User: The target is a Dabb family protein from Janthinobacterium.

Target sequence: MTCTSALRHIVLCDFLDGITSAKHAELVYEFSQLKHRIPGVRQFEWGPNVSPEGLDDGFTDCFTLTFDDAGARDVYLTHPAHLAFVEQLKPWLGRVLVFDYYPQEHPG

Starting binder: NDNLTEAEEFKNIVMALINDIPSLKGARALLEKFERERKAKFPGSSEEKRRRFQGGVDLAWAELNRRIAAQ

Folding the sequences together gives this model.
Amino acid sequence: MTCTSALRHIVLCDFLDGITSAKHAELVYEFSQLKHRIPGVRQFEWGPNVSPEGLDDGFTDCFTLTFDDAGARDVYLTHPAHLAFVEQLKPWLGRVLVFDYYPQEHPG
Amino acid sequence: NDNLTEAEEFKNIVMALINDIPSLKGARALLEKFERERKAKFPGSSEEKRRRFQGGVDLAWAELNRRIAAQ
Repeated sequence: MTCTSALRHIVLCDFLDGITSAKHAELVYEFSQLKHRIPGVRQFEWGPNVSPEGLDDGFTDCFTLTFDDAGARDVYLTHPAHLAFVEQLKPWLGRVLVFDYYPQEHPG
Repeated sequence: NDNLTEAEEFKNIVMALINDIPSLKGARALLEKFERERKAKFPGSSEEKRRRFQGGVDLAWAELNRRIAAQ
């Protein structure tokens, strides 16, 4: 089977209590713009946590990037635009959880 | 979506950050707080960035005011 599935890159984070709402919005915006600067970033999604069950381990935000393939993800991770953004993000990050997977088709 | 302006994208982010508030009065208070924080100086802030994103903040106010008037 030829792999044509996009790669999903999930980033859960909590932002430190000192972040202002304005800085928070600016960081989300700048993150969203990386798809315009880095080849192979097919899609960007973000949302604040609205889970009601108490099972979110305190993470406040979810970012999902869709890459064309693992090579595109590897290029992204070392791309100068991504690295510059990470430097802007670091002072405001608490914990980060990253999970990468290929969406699987069900047998059928 | 692919045709959203920078101001529209920023407005959507701002609205998402205040969206879980159960009342329009509470949402207004958060947007007022957002504006105070945006005008305050902090590391990495600049007048150029504040001006750049003002369009999105204006659109957020317009949307909130529209919802208030629809009550």

Reply: Every structure and every effect on binding discussed here is a computational prediction, not a measurement.

User: Can you tell me whether mutating the binder from F to Y at position 10 and I to L at position 13 damages the interface?

Reply: Yes, binding is predicted to suffer. In the binder's first helix, one mutation adds a hydroxyl to an aromatic ring and the other moves a hydrophobic branch. Neither design can be placed reliably on the target, so contacts cannot explain the loss. The starting binder remains the parent, the best design so far.

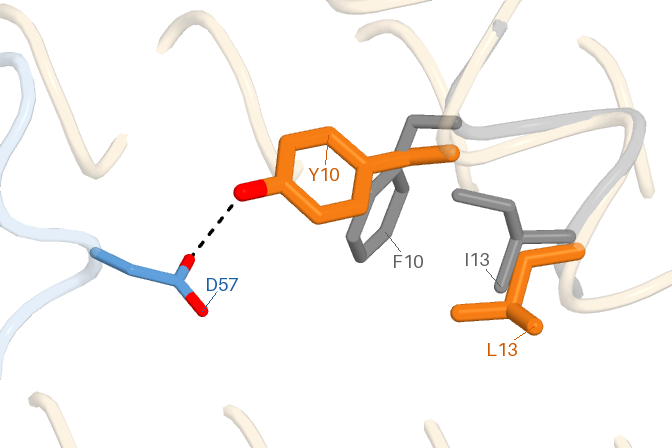
F to Y at position 10 and I to L at position 13 are shown with target D57, with old side chains gray, new ones orange and target residues blue. Dashes in these pictures mark polar contacts in a single prediction; only those that persist from model to model count as bonds in the text.

User: Gain, loss or no change from G to Q at position 44 with R to L at position 52?

Reply: Essentially no predicted change. A flexible loop glycine gains a polar side chain, and the third helix trades a positive charge for a hydrophobic group. Docking remains uncertain, and the parent is kept.

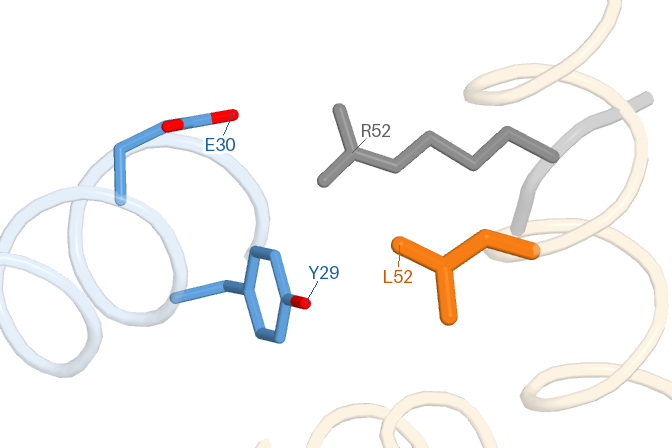
R to L at position 52 is shown with target Y29 and E30.

User: If we swap in I to M at position 13 and F to Y at position 42, does the binder hold on any differently?

Reply: Yes, it is predicted to lose hold. Methionine puts a more flexible side chain in the first helix, and tyrosine a more polar ring in the second. With no dependable docking, the cause is unclear. Neither mutation is kept.

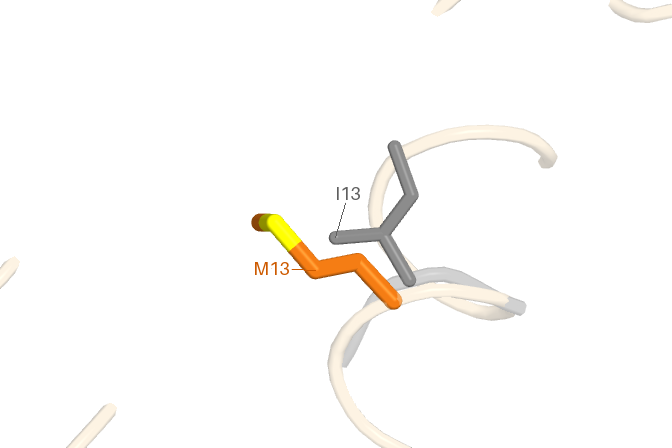
I to M at position 13 appears with no target residue close enough to draw.

User: How does the mutant with R to I at position 52 and F to K at position 53 compare with the parent in affinity?

Reply: Its predicted affinity falls short. The pair reverses the order of a positive and a hydrophobic side chain in the third helix. No trustworthy contacts show which mutation matters, and the parent stays.

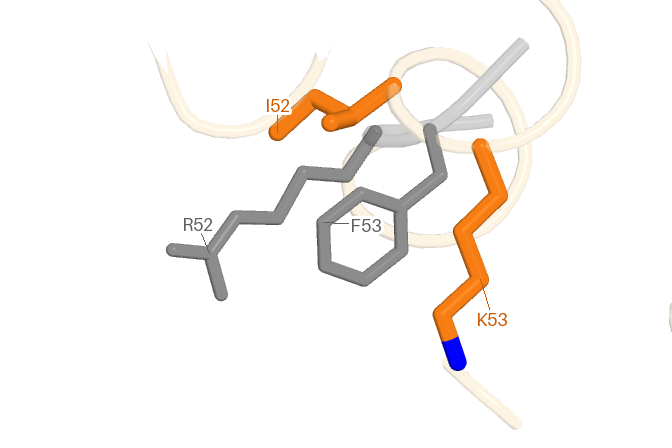
R to I at position 52 and F to K at position 53 appear with the parent overlaid on the mutant.

User: Does K to Y at position 11 damage the interface?

Reply: Yes, modelled binding suffers, so the lysine stays. This lone mutation replaces a flexible, charged side chain in the first helix with a bulky ring. The binder's placement is unresolved, so the cost could lie in its own fold or in how it meets the target.

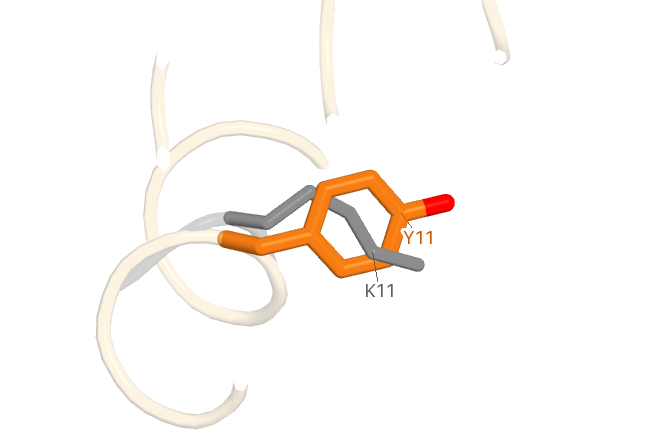
K to Y at position 11 appears with no target residue within drawing range.

User: Gain, loss or no change from I to Y at position 13 with P to T at position 43?

Reply: A predicted loss, and both are dropped. Tyrosine needs more room than isoleucine in the first helix, while removing proline may loosen the loop. Either could matter, but the docking is too uncertain to say.

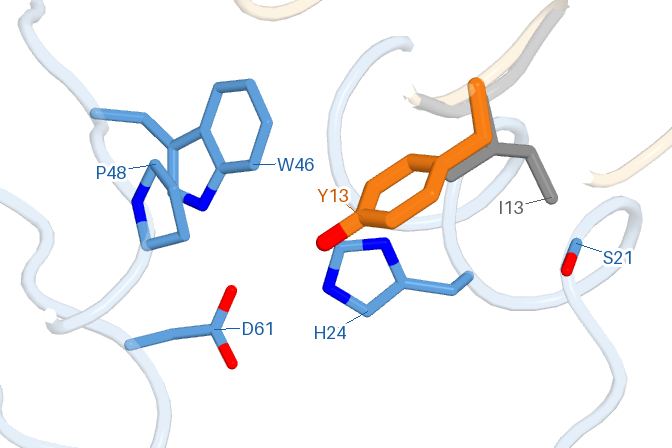
I to Y at position 13 is shown with target residues including H24, W46 and P48.

User: With F to Q at position 34 and R to H at position 52, does the binder hold on differently?

Reply: Yes, its computed hold weakens. The second helix loses a large hydrophobic ring, and the third exchanges a long, positive side chain for a shorter, mostly neutral one. There are no reliable contacts to compare, and the parent stands.

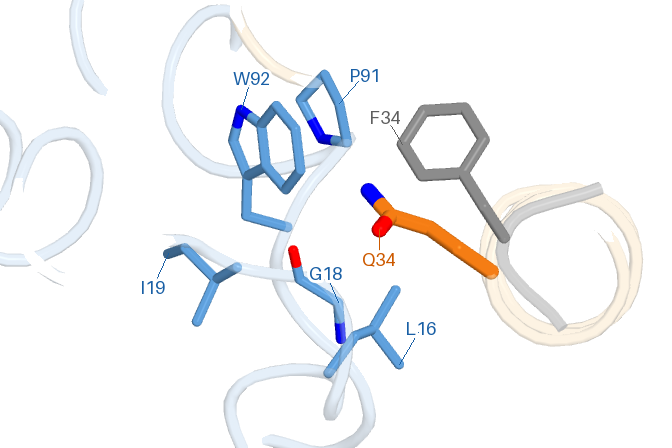
F to Q at position 34 is shown with target residues including L16, I19 and W92.

User: How does E to Y at position 9 with I to L at position 13 compare with the parent?

Reply: It falls short in predicted affinity and is set aside. The first helix loses a negative charge and has a hydrophobic side chain reshaped, with no settled docking. Both mutants carrying binder L13 fare worse, but neither isolates it.

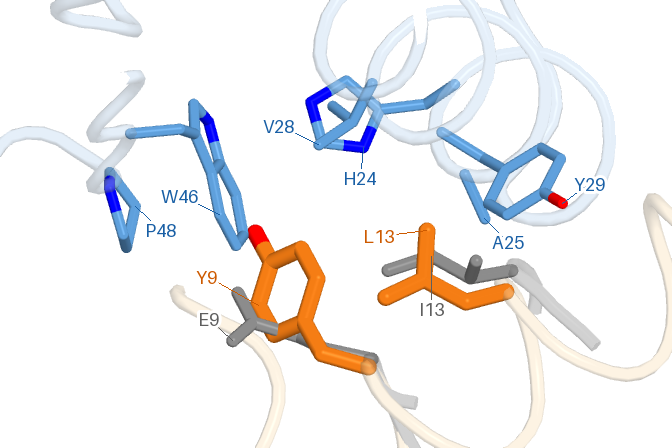
E to Y at position 9 and I to L at position 13 are shown with target residues including V28, Y29 and W46.

User: Would K to T at position 33 harm the interface?

Reply: Yes, binding is expected to suffer, so the parent stays. Threonine branches next to the backbone and generally suits helices less well than lysine. It may unsettle the second helix, though that is an inference without dependable contacts behind it.

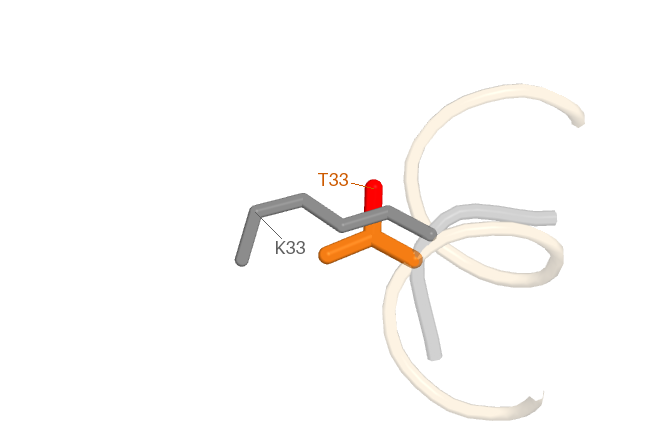
K to T at position 33 appears with no target residue near enough to show.

User: Gain, loss or no change from E to Y at position 6?

Reply: A computed loss. An aromatic ring replaces an acidic side chain early in the first helix, and the binder still finds no clear seat on the target. The reason is unresolved, and the mutation is dropped.

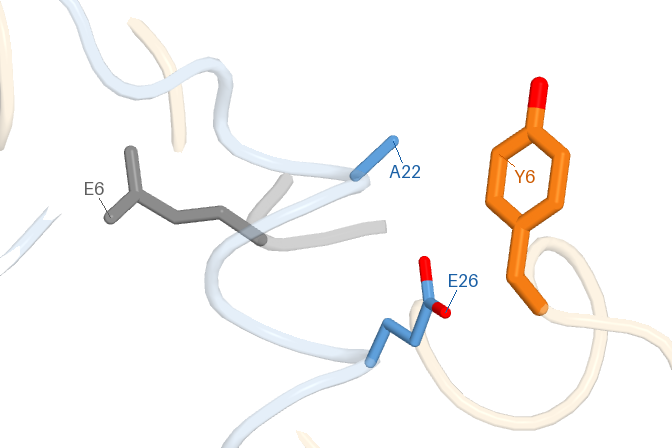
E to Y at position 6 is shown with target A22 and E26.

User: If we swap in E to T at position 6 and L to F at position 17, does the hold change?

Reply: Yes, the predicted hold is weaker. The first helix loses a charge near one end and gains bulk toward the other. Uncertain docking leaves the two effects unexplained, and neither mutation carries forward.

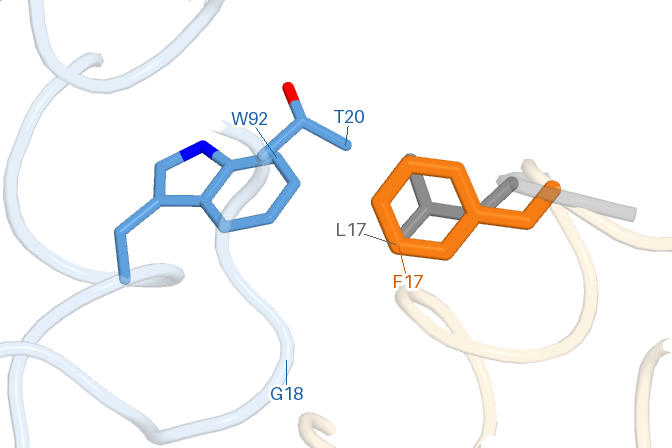
L to F at position 17 is shown with target G18, T20 and W92.

User: How does E to S at position 9 with L to K at position 17 compare in affinity?

Reply: It is predicted to fall below the parent, which stays. Serine is a weaker helix former than glutamate, and lysine puts a charge where the first helix was hydrophobic. Both are plausible costs, but no firm placement confirms either.

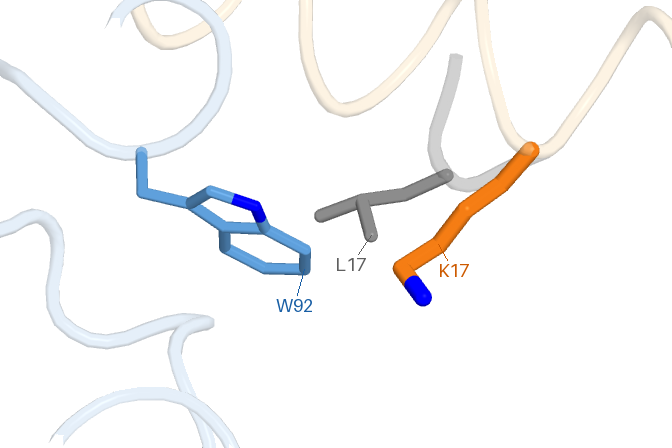
L to K at position 17 is shown with target W92.

User: Can you tell me whether F to R at position 10 damages the interface?

Reply: Yes, predicted binding suffers, and the phenylalanine stays. Exchanging the ring for a charged side chain may remove useful hydrophobic packing from the first helix, although the docking is too doubtful to name a partner.

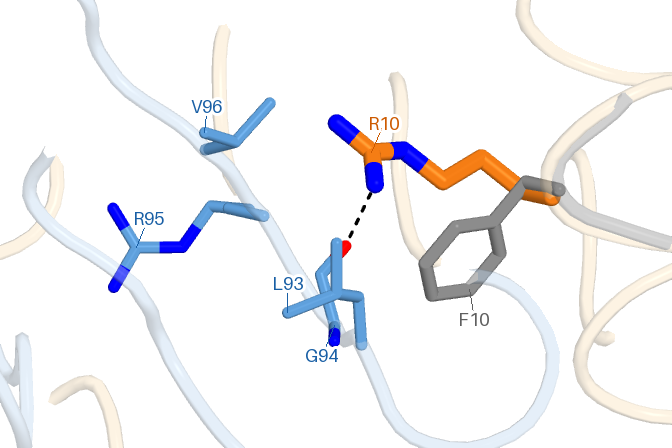
F to R at position 10 is shown with target L93, G94, R95 and V96.

User: Gain, loss or no change from E to P at position 6 with R to V at position 38?

Reply: A predicted gain, and this mutant becomes the parent. The binder now has a credible placement, with its P6 in the first helix grazing target Y29 and its V38 in the second just reaching target A22. Such light contacts hardly explain the gain. Proline is often tolerated near the start of a helix, and removing long, charged side chains might ease the approach, but neither mutation can be credited alone.

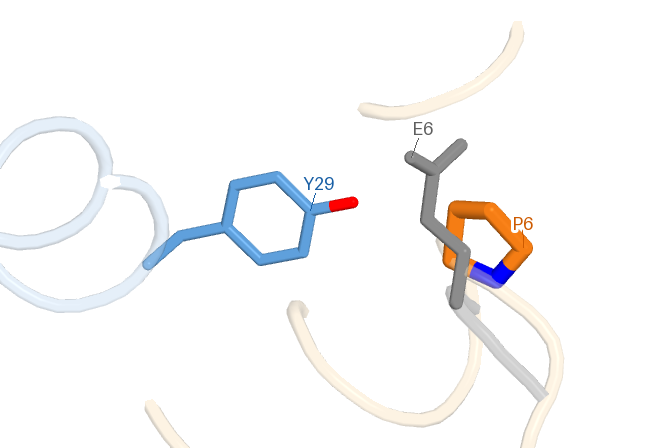
E to P at position 6 is shown with target Y29.

User: If we swap E to L at position 37 into this parent, does it hold on any differently?

Reply: Yes, it is predicted to lose much of its hold. In the parent's second helix, E37 rests against target T20 and S21 and hydrogen bonds to the backbone of target S21 and A22. Leucine's side chain cannot make those bonds, and the mutant no longer docks convincingly. These target residues begin a helix, where exposed backbone NH groups suit a carboxylate, so the glutamate probably acts as an anchor. It stays.

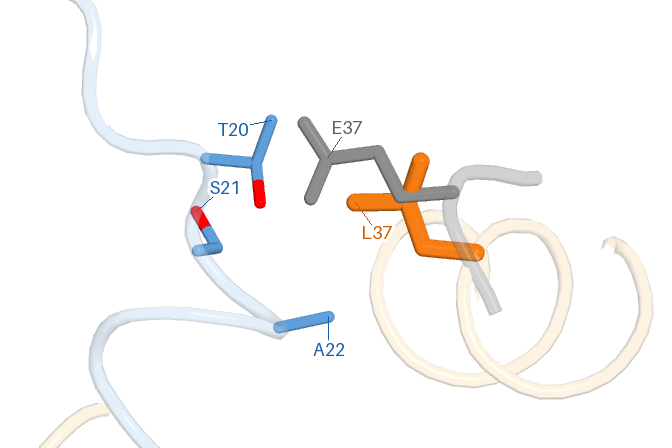
E to L at position 37 is shown with target T20, S21 and A22.

User: How does L to F at position 30 compare with the parent in affinity?

Reply: It far outperforms the parent in predicted affinity and takes its place. Binder L30, in the second helix, only brushes target S21, whereas F30 packs against it. The broader, flatter ring probably fills space that leucine leaves open. Elsewhere, binder L17 loses its contact with target A25, so the fit appears to shift as well.

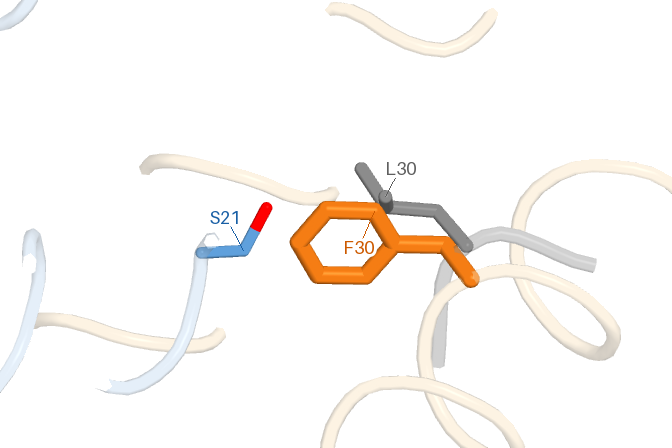
L to F at position 30 is shown with target S21.

User: Does P to N at position 6 with F to L at position 34 damage the interface?

Reply: Yes, modelled binding suffers, and the parent is kept. Binder N6 lies against target Y29 and hydrogen bonds to it, where P6 only skims it. However, binder F34 covers target S21, A22 and A25, while L34 reaches only S21. The lost packing may outweigh the new bond, though the two mutations are not separated here.

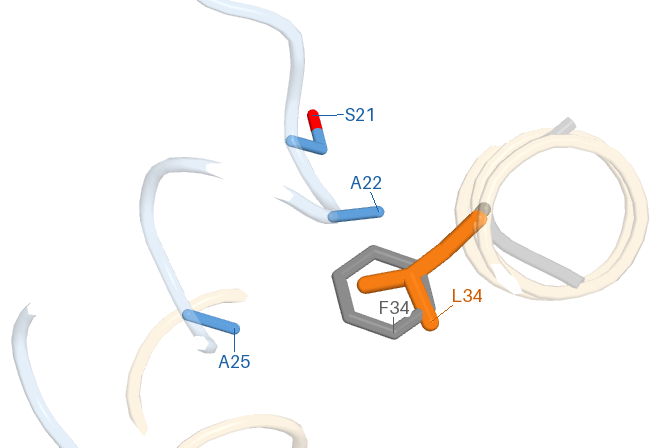
F to L at position 34 is shown with target S21, A22 and A25.

User: Gain, loss or no change from K to L at position 41?

Reply: A predicted gain, and the mutation is kept. Binder K41, late in the second helix, has no lasting contact with the target, whereas L41 settles against target A22. Leucine is a natural partner for alanine's methyl group, which may explain the benefit. Binder E37 stops packing against that alanine but keeps its hydrogen bonds to the target backbone.

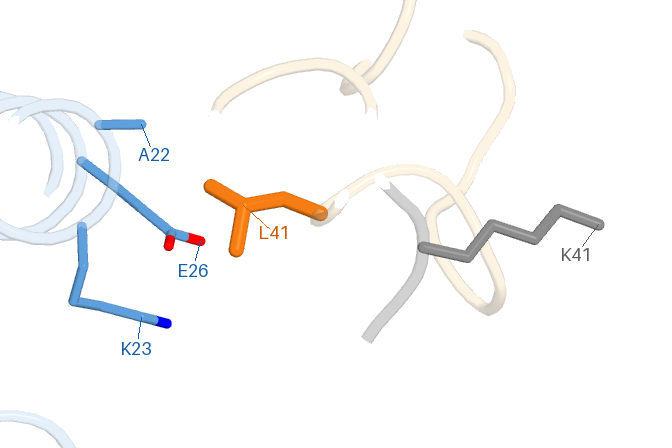
K to L at position 41 is shown with target A22, K23 and E26.

User: Which design is best overall?

Reply: This last mutant, which has far better predicted binding than the start and a confidently modelled interface. It carries E to P at position 6, L to F at position 30, R to V at position 38 and K to L at position 41.

Final binder: NDNLTPAEEFKNIVMALINDIPSLKGARAFLEKFEREVKALFPGSSEEKRRRFQGGVDLAWAELNRRIAAQ

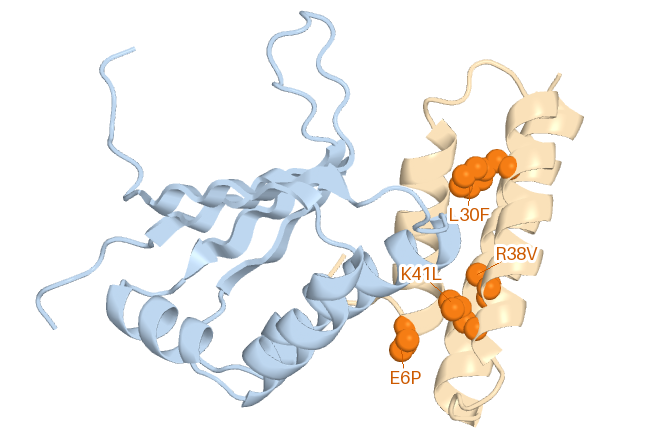
The whole final complex shows the target in pale blue and the binder in pale orange, with side chains that differ from the start as orange spheres.

User: What does this target want from a binder?

Reply: The predictions favor hydrophobic packing along the target helix that begins at S21, supported by well-placed polar groups. On the binder's second helix, that means an acidic E37 bonding to the backbone of target S21 and A22, an aromatic F30 against target S21, an aromatic F34 across target S21, A22 and A25, and an aliphatic L41 on target A22. These small target residues seem to leave room for large partners.

The binder's first helix supplies more hydrophobic surface. Its F10 and I13 meet target A25 and Y29, with I13 also reaching target V28, and its I13, A16 and L17 lie against target W46. Binder E9 touches target Y29 and hydrogen bonds to target Q33.

On the third helix, binder F53 packs against target E26 and Y29, while the positive K49 and R52 form salt bridges with target E26 and E30, respectively. The value of those bridges is less certain, since no mutant isolates them and one lacking binder R52 roughly matches the poorly docked start.

The predictions argue most strongly against replacing binder E37 with a hydrophobic residue such as leucine. In the starting binder, they also disfavor arginine at position 10, tyrosine at 6 or 11, and threonine at 33. Every mutant altering binder position 9, 13, 17, 34 or 53 fares worse too, but always with a second mutation, so keeping those residues is a more tentative preference.